A surface crowded with arginines, next to a glycine-rich loop and a few aromatic rings, poses a mixed chemical problem. Charged groups and exposed backbone give up water when they are buried and need new partners in return, while rings need something to lie against. This was the site that a nanobody (VHH) faced on 5-formyltetrahydrofolate cyclo-ligase from a Gammaproteobacteria bacterium. All structures and binding outcomes here were computed, and none was measured.

Target sequence: MKNSNDQSILRRKLRATRRALSNNERKDKSLAIFKLLSTFPPFKKAINIAAYWPTAEEVTTESLFQHSQRLGKKIYLPVIKSSNIQTGIMCFHHYEPNVTTLEPNRFGIYEPFESHTAEQICCSFDLIIVPVVGFNRNCDRIGMGGGFYDRYLSHVERQRSHFVGLAFACQQQHFEPKPHDVKLDAIITESGIIQRK

Starting nanobody: QVQLQESGGGLVQAGGSLRLSCAVSGSLGDEYILGWYRQAPGKQREFVASISSDGETYYRDSVKGRFTISRDNAKNTVYLQMNSLKPEDTAVYYCNAIELDDDPAKGYYDYWGQGTQVTVSS

Numbering runs sequentially along each chain and follows no antibody scheme. Edits always refer to the binder. Each trial was built on, and compared with, the best design so far, called the incumbent.

## Trial 1: CDR1 and CDR2

E31D/S50T was predicted to improve binding greatly and became the incumbent. The starting design had no reliable placement on the target. Now D31, in CDR1, hydrogen-bonded to target S8 and formed a salt bridge with R11, while T50, in CDR2, grazed target R106. The shorter acid may have suited this helix better, although the two edits were not separated.

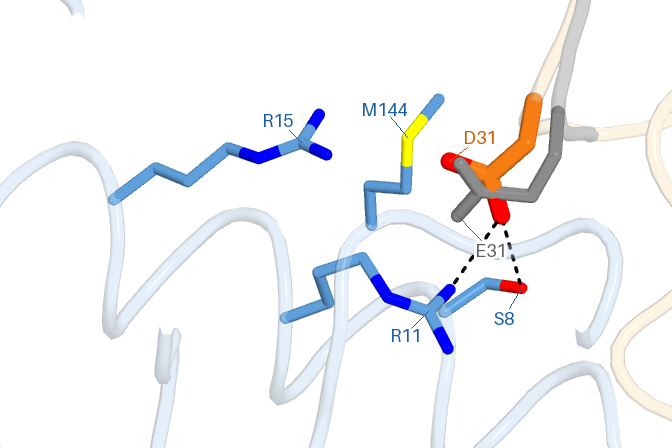
E31D near target S8, R11, R15 and M144, with the old side chain gray, the new one orange and target residues blue. In every panel, a dashed line is a polar contact in that particular model; the description keeps to bonds found in a majority of the models.

## Trial 2: CDR1 and CDR3

D31S/D110T was predicted to impair binding severely. The incumbent's D31 had paired with target R11, and its D110, in CDR3, with target R106. With neutral hydroxyls replacing these acids, the complex could no longer be modelled with confidence. Charge pairing probably helped anchor it, though either loss could have dominated.

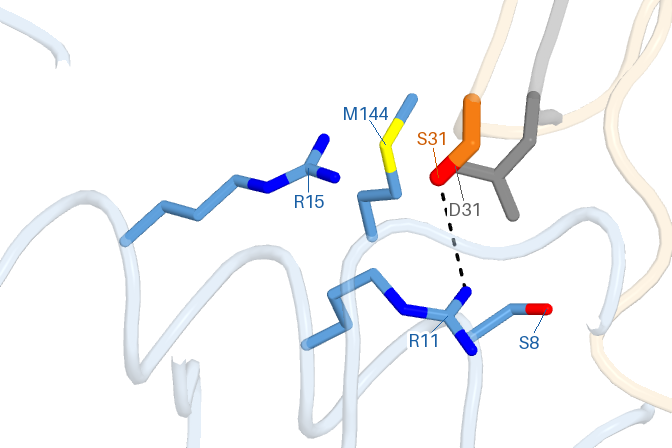
D31S beside target S8, R11, R15 and M144.

## Trial 3: CDR2

Predicted binding was impaired by T50S/S52T. Position 50 still brushed target R106, and neither residue at 52 made a lasting contact. Elsewhere, binder Y109 settled against target Q86, but binder D54 lost its salt bridge to R19. The cost may therefore have been indirect, through a shift of CDR2.

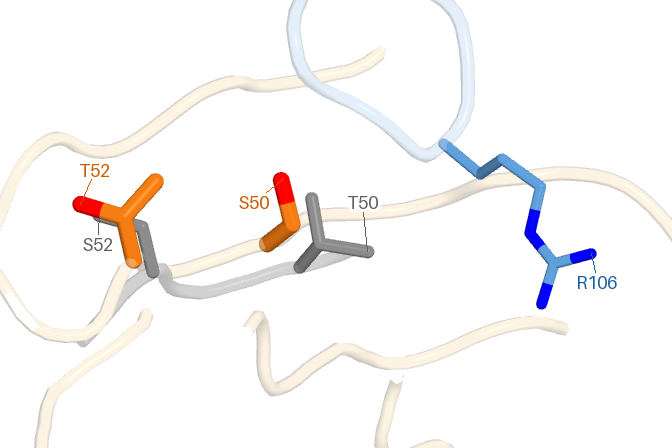
T50S/S52T with target R106.

## Trial 4: CDR2

S53E was predicted to improve binding and was carried forward. The serine had no persistent partner, and the glutamate only skimmed target R12. So light a contact explained little, but added negative charge plausibly suited this arginine-rich helix. In later models, E53 formed a salt bridge with target R15.

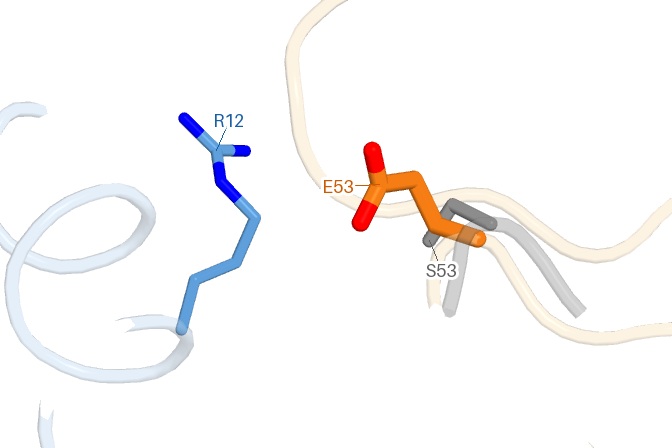
S53E near target R12.

## Trial 5: CDR3

With I98V/L100Y, the prediction was a large impairment of binding. I98 had rested on target R106 and F107, which the shorter valine hardly reached. Y100 kept leucine's contacts with target F107 and G146 and added G145. However, binder D101 lost its backbone hydrogen bond to G146, D102 its salt bridge to R11, and P104 its packing on R151. Looser packing, a bulkier ring, or both may have displaced the loop.

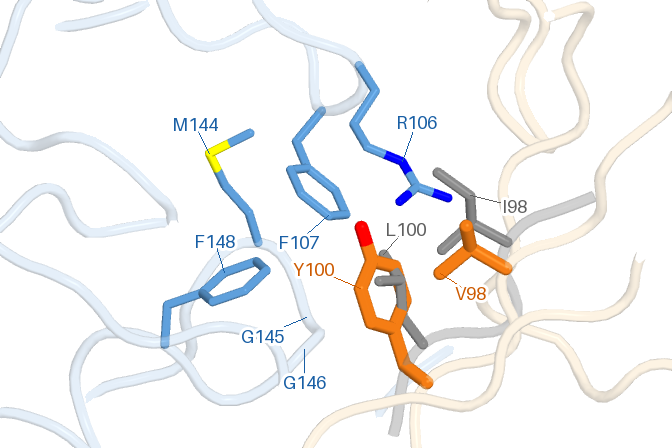
I98V/L100Y among target R106, F107, G145, G146 and F148.

## Trial 6: CDR2 and CDR3

S52K/P104A became the incumbent, as it was predicted to improve binding. Unlike serine, K52 reached the target, hydrogen-bonding to the backbone of F107. A104 kept proline's backbone hydrogen bond to target R151 but packed against H180 instead of R151. Binder D102 gave up a salt bridge to target K178. Even on a basic surface, a lysine could evidently be accommodated when it had a backbone oxygen to pair with.

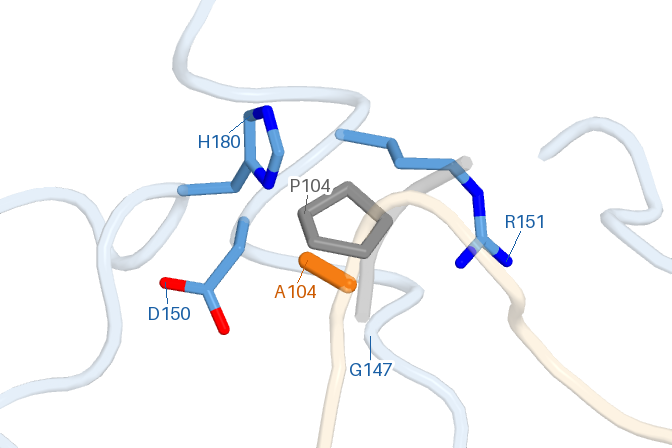
P104A beside target G147, D150, R151 and H180.

## Trial 7: CDR3

L100Q/D102E was predicted to impair binding sharply. Q100 hydrogen-bonded to the backbone of target G146 but lost leucine's packing on F107, and binder D101 lost its own bond to G146. E102 formed salt bridges with target R11 and K178, yet dropped aspartate's contacts with S4 and S8. The new polar contacts apparently did not repay those they displaced.

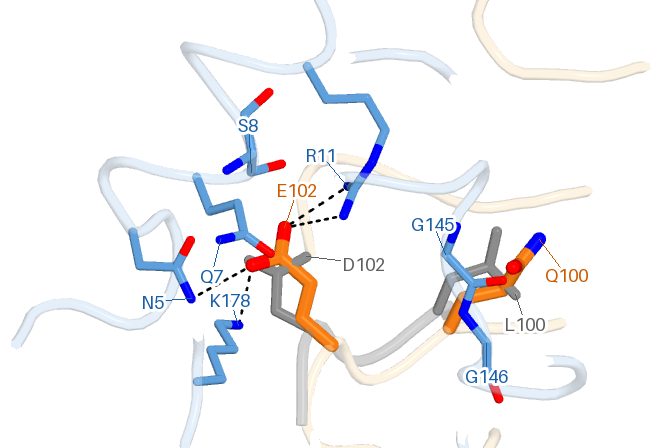
L100Q/D102E with target S8, R11, G145, G146 and K178.

## Trial 8: CDR3

For A105T/G107Y, the models predicted impaired binding. T105 only grazed target H180, where alanine had packed, while Y107 lay against target T87 and R151, where glycine had made little contact. Binder D102 and D103 gained salt bridges to target K178, but the backbone hydrogen bonds from D101 to target G146 and from A104 to R151 disappeared. Glycine may have allowed a loop shape that larger residues disturbed.

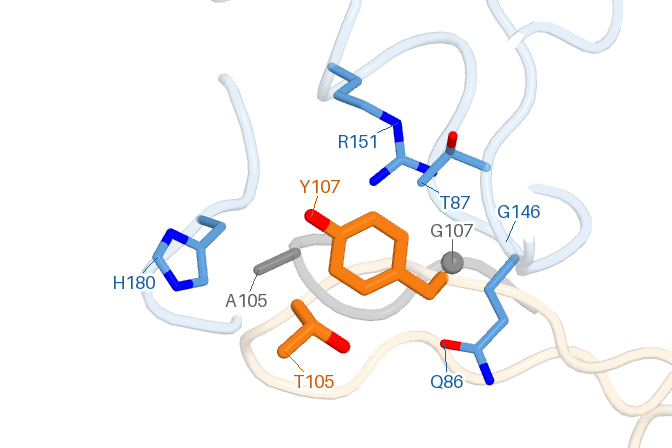
A105T/G107Y near target T87, G146, R151 and H180.

## Trial 9: CDR3

A105L left predicted binding essentially unchanged, and the incumbent stayed. Leucine leaned on target H180 just as alanine had, and the binder's framework residue F47 gained contact with target P104. Position 105 seemed to have room for a larger side chain without rewarding it.

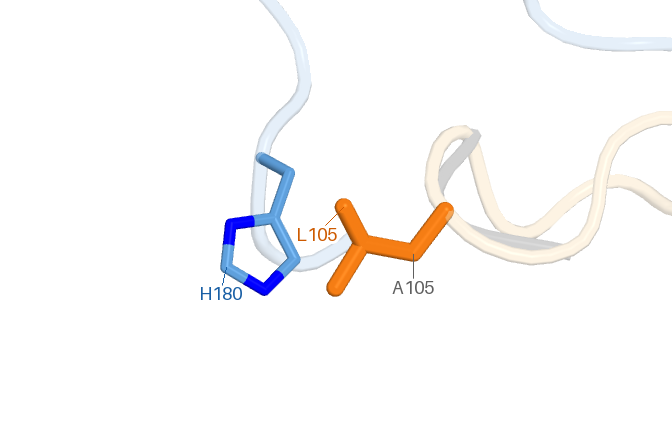
A105L against target H180.

## Trial 10: CDR3

D101T/A104S was predicted to make no real difference to binding and was not kept. T101 lost the backbone hydrogen bond to target G146, and S104 lost alanine's contacts with target R151 and H180. Binder Y108 also left target Q86, while F47 gained target P104. The contacts did not explain this tolerance, which warned against treating those backbone bonds as indispensable.

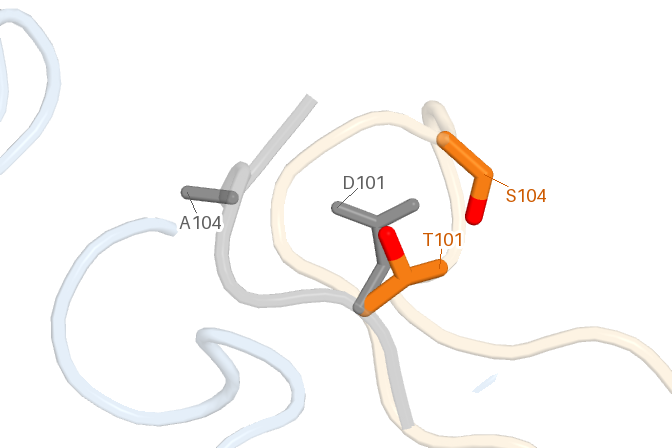
D101T/A104S, with the old binder laid onto the new pose and no target residue close enough to draw.

## Trial 11: CDR3

L100N/A104T was predicted to impair binding substantially. N100 hydrogen-bonded to the backbone of target M144 but gave up leucine's packing on F107 and G146. T104 lost the bond to target R151 and scarcely met H180. Binder D31, D101 and Y108 also lost contacts, with target S8, G146 and Q86 respectively. Since serine had been tolerated at 104, removing the leucine was the likelier cause.

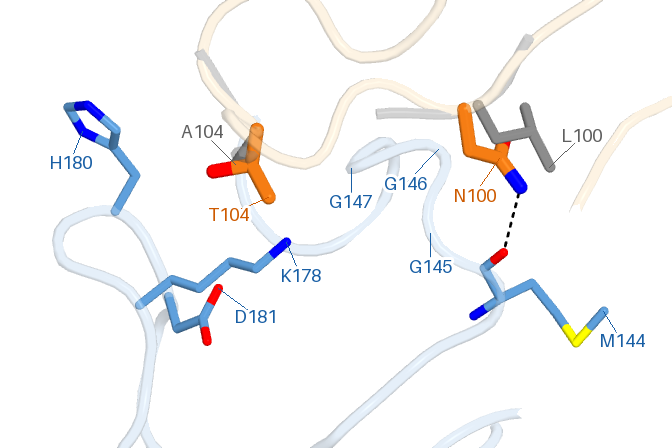
L100N/A104T near target M144, G145, G146 and H180.

## Trial 12: CDR1 and CDR3

Binding was predicted to improve with G29N/D101S, which became the incumbent. Position 29 had no steady partner before or after, and S101 made the same backbone hydrogen bond to target G146 as aspartate had. The contacts offered no explanation, though a change in the loops' preferred shapes was possible.

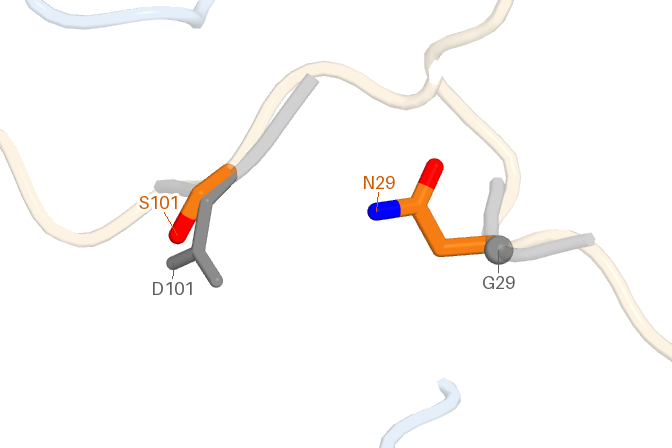
G29N/D101S, with no target residue close enough to draw.

## Trial 13: CDR3

G107D/Y108H was predicted to impair binding. D107 packed against target T87 and formed a salt bridge with R151, and binder A104 and K106 gained contacts too. However, Y108 had spanned target Q86, T87, F107 and F148, whereas the smaller histidine retained only F107. The lost packing, or the loss of glycine's flexibility, probably outweighed the new charge pair.

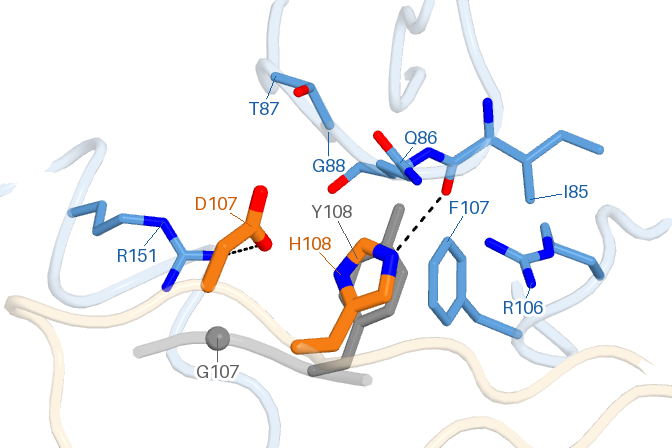
G107D/Y108H among target Q86, T87, F107 and R151.

## Trial 14: CDR1 and CDR3

D31E/A104P, which restored two starting residues, was predicted to impair binding markedly. E31 kept the salt bridge to target R11 but lost aspartate's packing there and its hydrogen bond to S8. P104 touched target H180 without bonding to R151, and binder D102 regained K178. Together with trial 1, this suggested that the acid's length mattered at 31, though proline may have contributed.

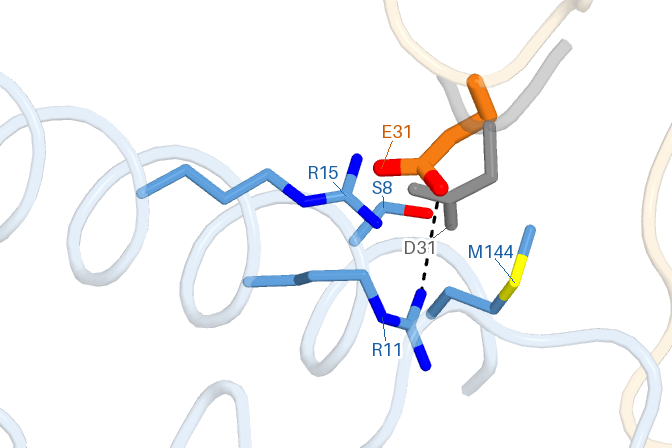
D31E beside target S8, R11, R15 and M144.

## Trial 15: CDR3

A large predicted impairment of binding followed S101G/Y108D. G101 preserved the backbone bond to target G146, but D108 exchanged all of tyrosine's packing for contact with target I85, and binder L100 left G145. Binder E56 gained a salt bridge to target R15, while K52 came unfavorably close to that same positive charge. Removing the ring was the most plausible cause.

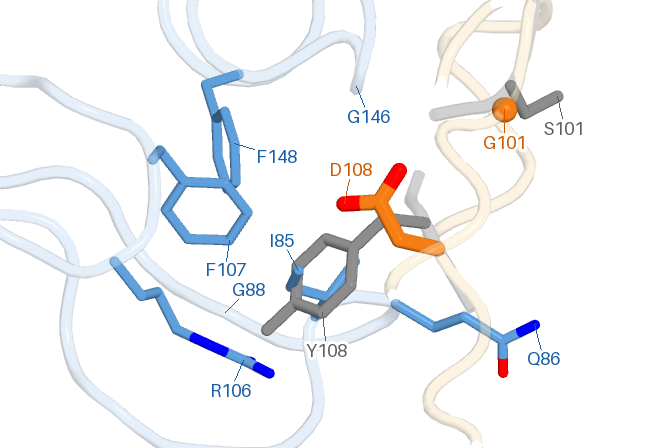
S101G/Y108D near target I85, Q86, F107, G146 and F148.

## Trial 16: CDR3

D102H/G107Y was predicted to impair binding heavily. D102 had paired with target R11 and packed against N5 and K178, whereas histidine merely rested on S4. Y107 packed against target T87 and made a backbone bond to G146. Binder Y108 traded its T87 contact for a hydrogen bond to the Q86 backbone, and A104 lost R151. The missing acid probably added to the cost of replacing glycine.

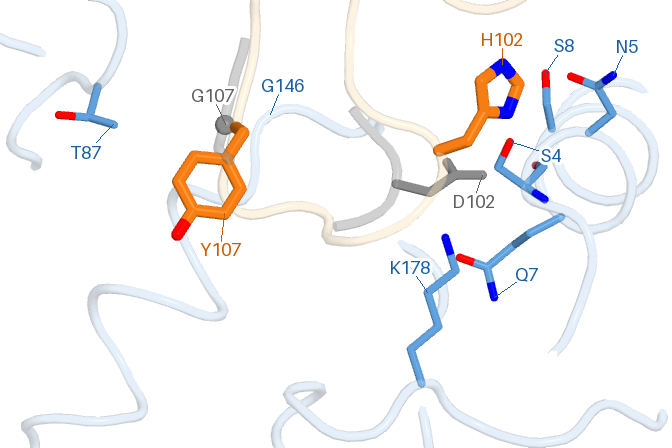
D102H/G107Y with target S4, N5, T87, G146 and K178.

## Trial 17: CDR3

The prediction for D102L/Y108E was greatly impaired binding. L102 touched target S4 and K178 but could not replace aspartate's salt bridge to R11. E108 paired with target R151 and kept F148, while losing tyrosine's contacts with Q86, T87 and F107. Moving the acid from one position to the other apparently suited neither neighborhood.

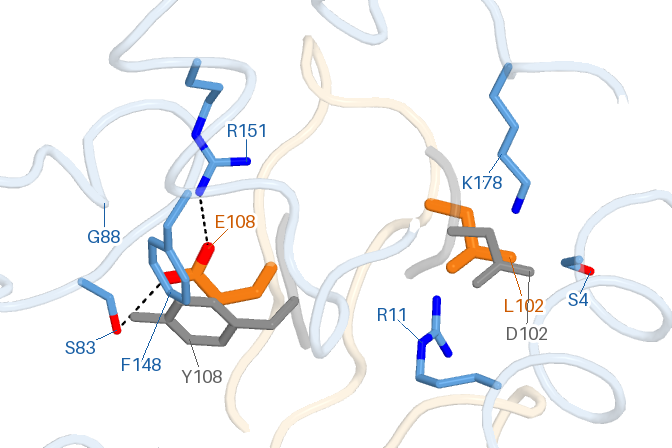
D102L/Y108E near target S4, R11, F148, R151 and K178.

## Trial 18: CDR2 and CDR3

Y58T/A105R was predicted to leave binding about the same and was not adopted. T58 kept tyrosine's contacts with target P104 and G108 but lost Y110. R105 packed against and hydrogen-bonded to target H180, which alanine had only brushed. Binder A104 also gained H180, while E53 lost its salt bridge to R15. Gains and losses may have cancelled.

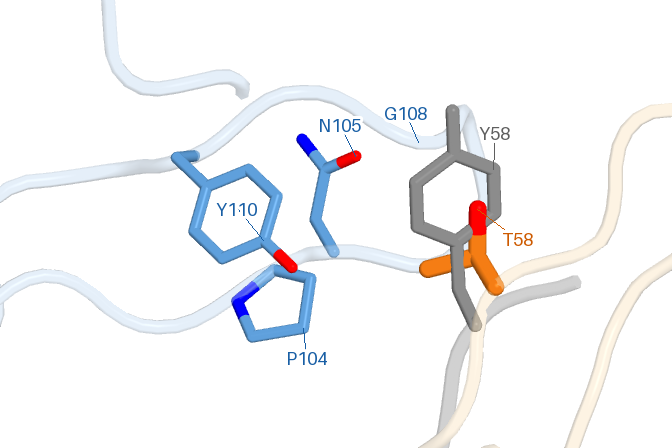
Y58T beside target P104, N105, G108 and Y110.

## What the target wanted

The best design came from trial 12 and carried G29N/E31D/S50T/S52K/S53E/D101S/P104A. It had a confidently modelled interface and was predicted to bind far better than the start.

Final nanobody: QVQLQESGGGLVQAGGSLRLSCAVSGSLNDDYILGWYRQAPGKQREFVATIKEDGETYYRDSVKGRFTISRDNAKNTVYLQMNSLKPEDTAVYYCNAIELSDDAAKGYYDYWGQGTQVTVSS

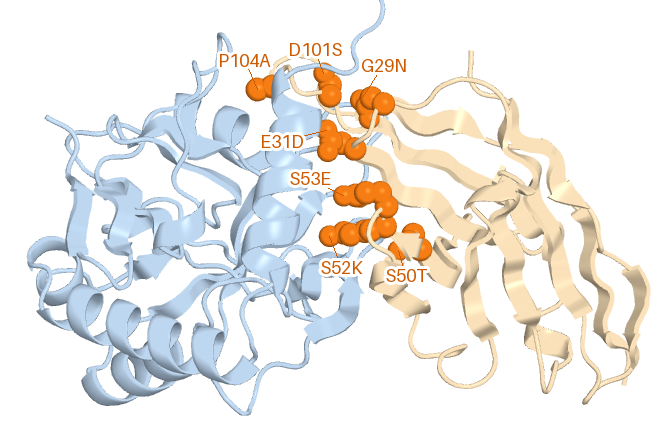
The final complex, with the target pale blue, the binder pale orange and side chains that differ from the start as orange spheres.

The predictions favored acids facing the target's basic helix: binder D31 and D102 at R11, D30 at R12, E53 at R15 and D54 at R19. Aspartate appeared preferable to glutamate at 31 and 102. Target R106 was held by binder D110, with hydrogen bonds from Y37 and N96, while T50 and K52 bonded to the backbone of target R106 and F107.

Around target F107 and the glycine loop, the predictions favored hydrophobic I98 and L100 and a full tyrosine ring at 108, with glycine at 107 and serine at 101. Binder position 105 was permissive.

Because most edits came in pairs, these preferences remained inferences. The predictions argued against removing the acids at R11, replacing L100 with a polar or bulky residue, enlarging binder G107, or giving up Y108's broad packing for a new salt bridge.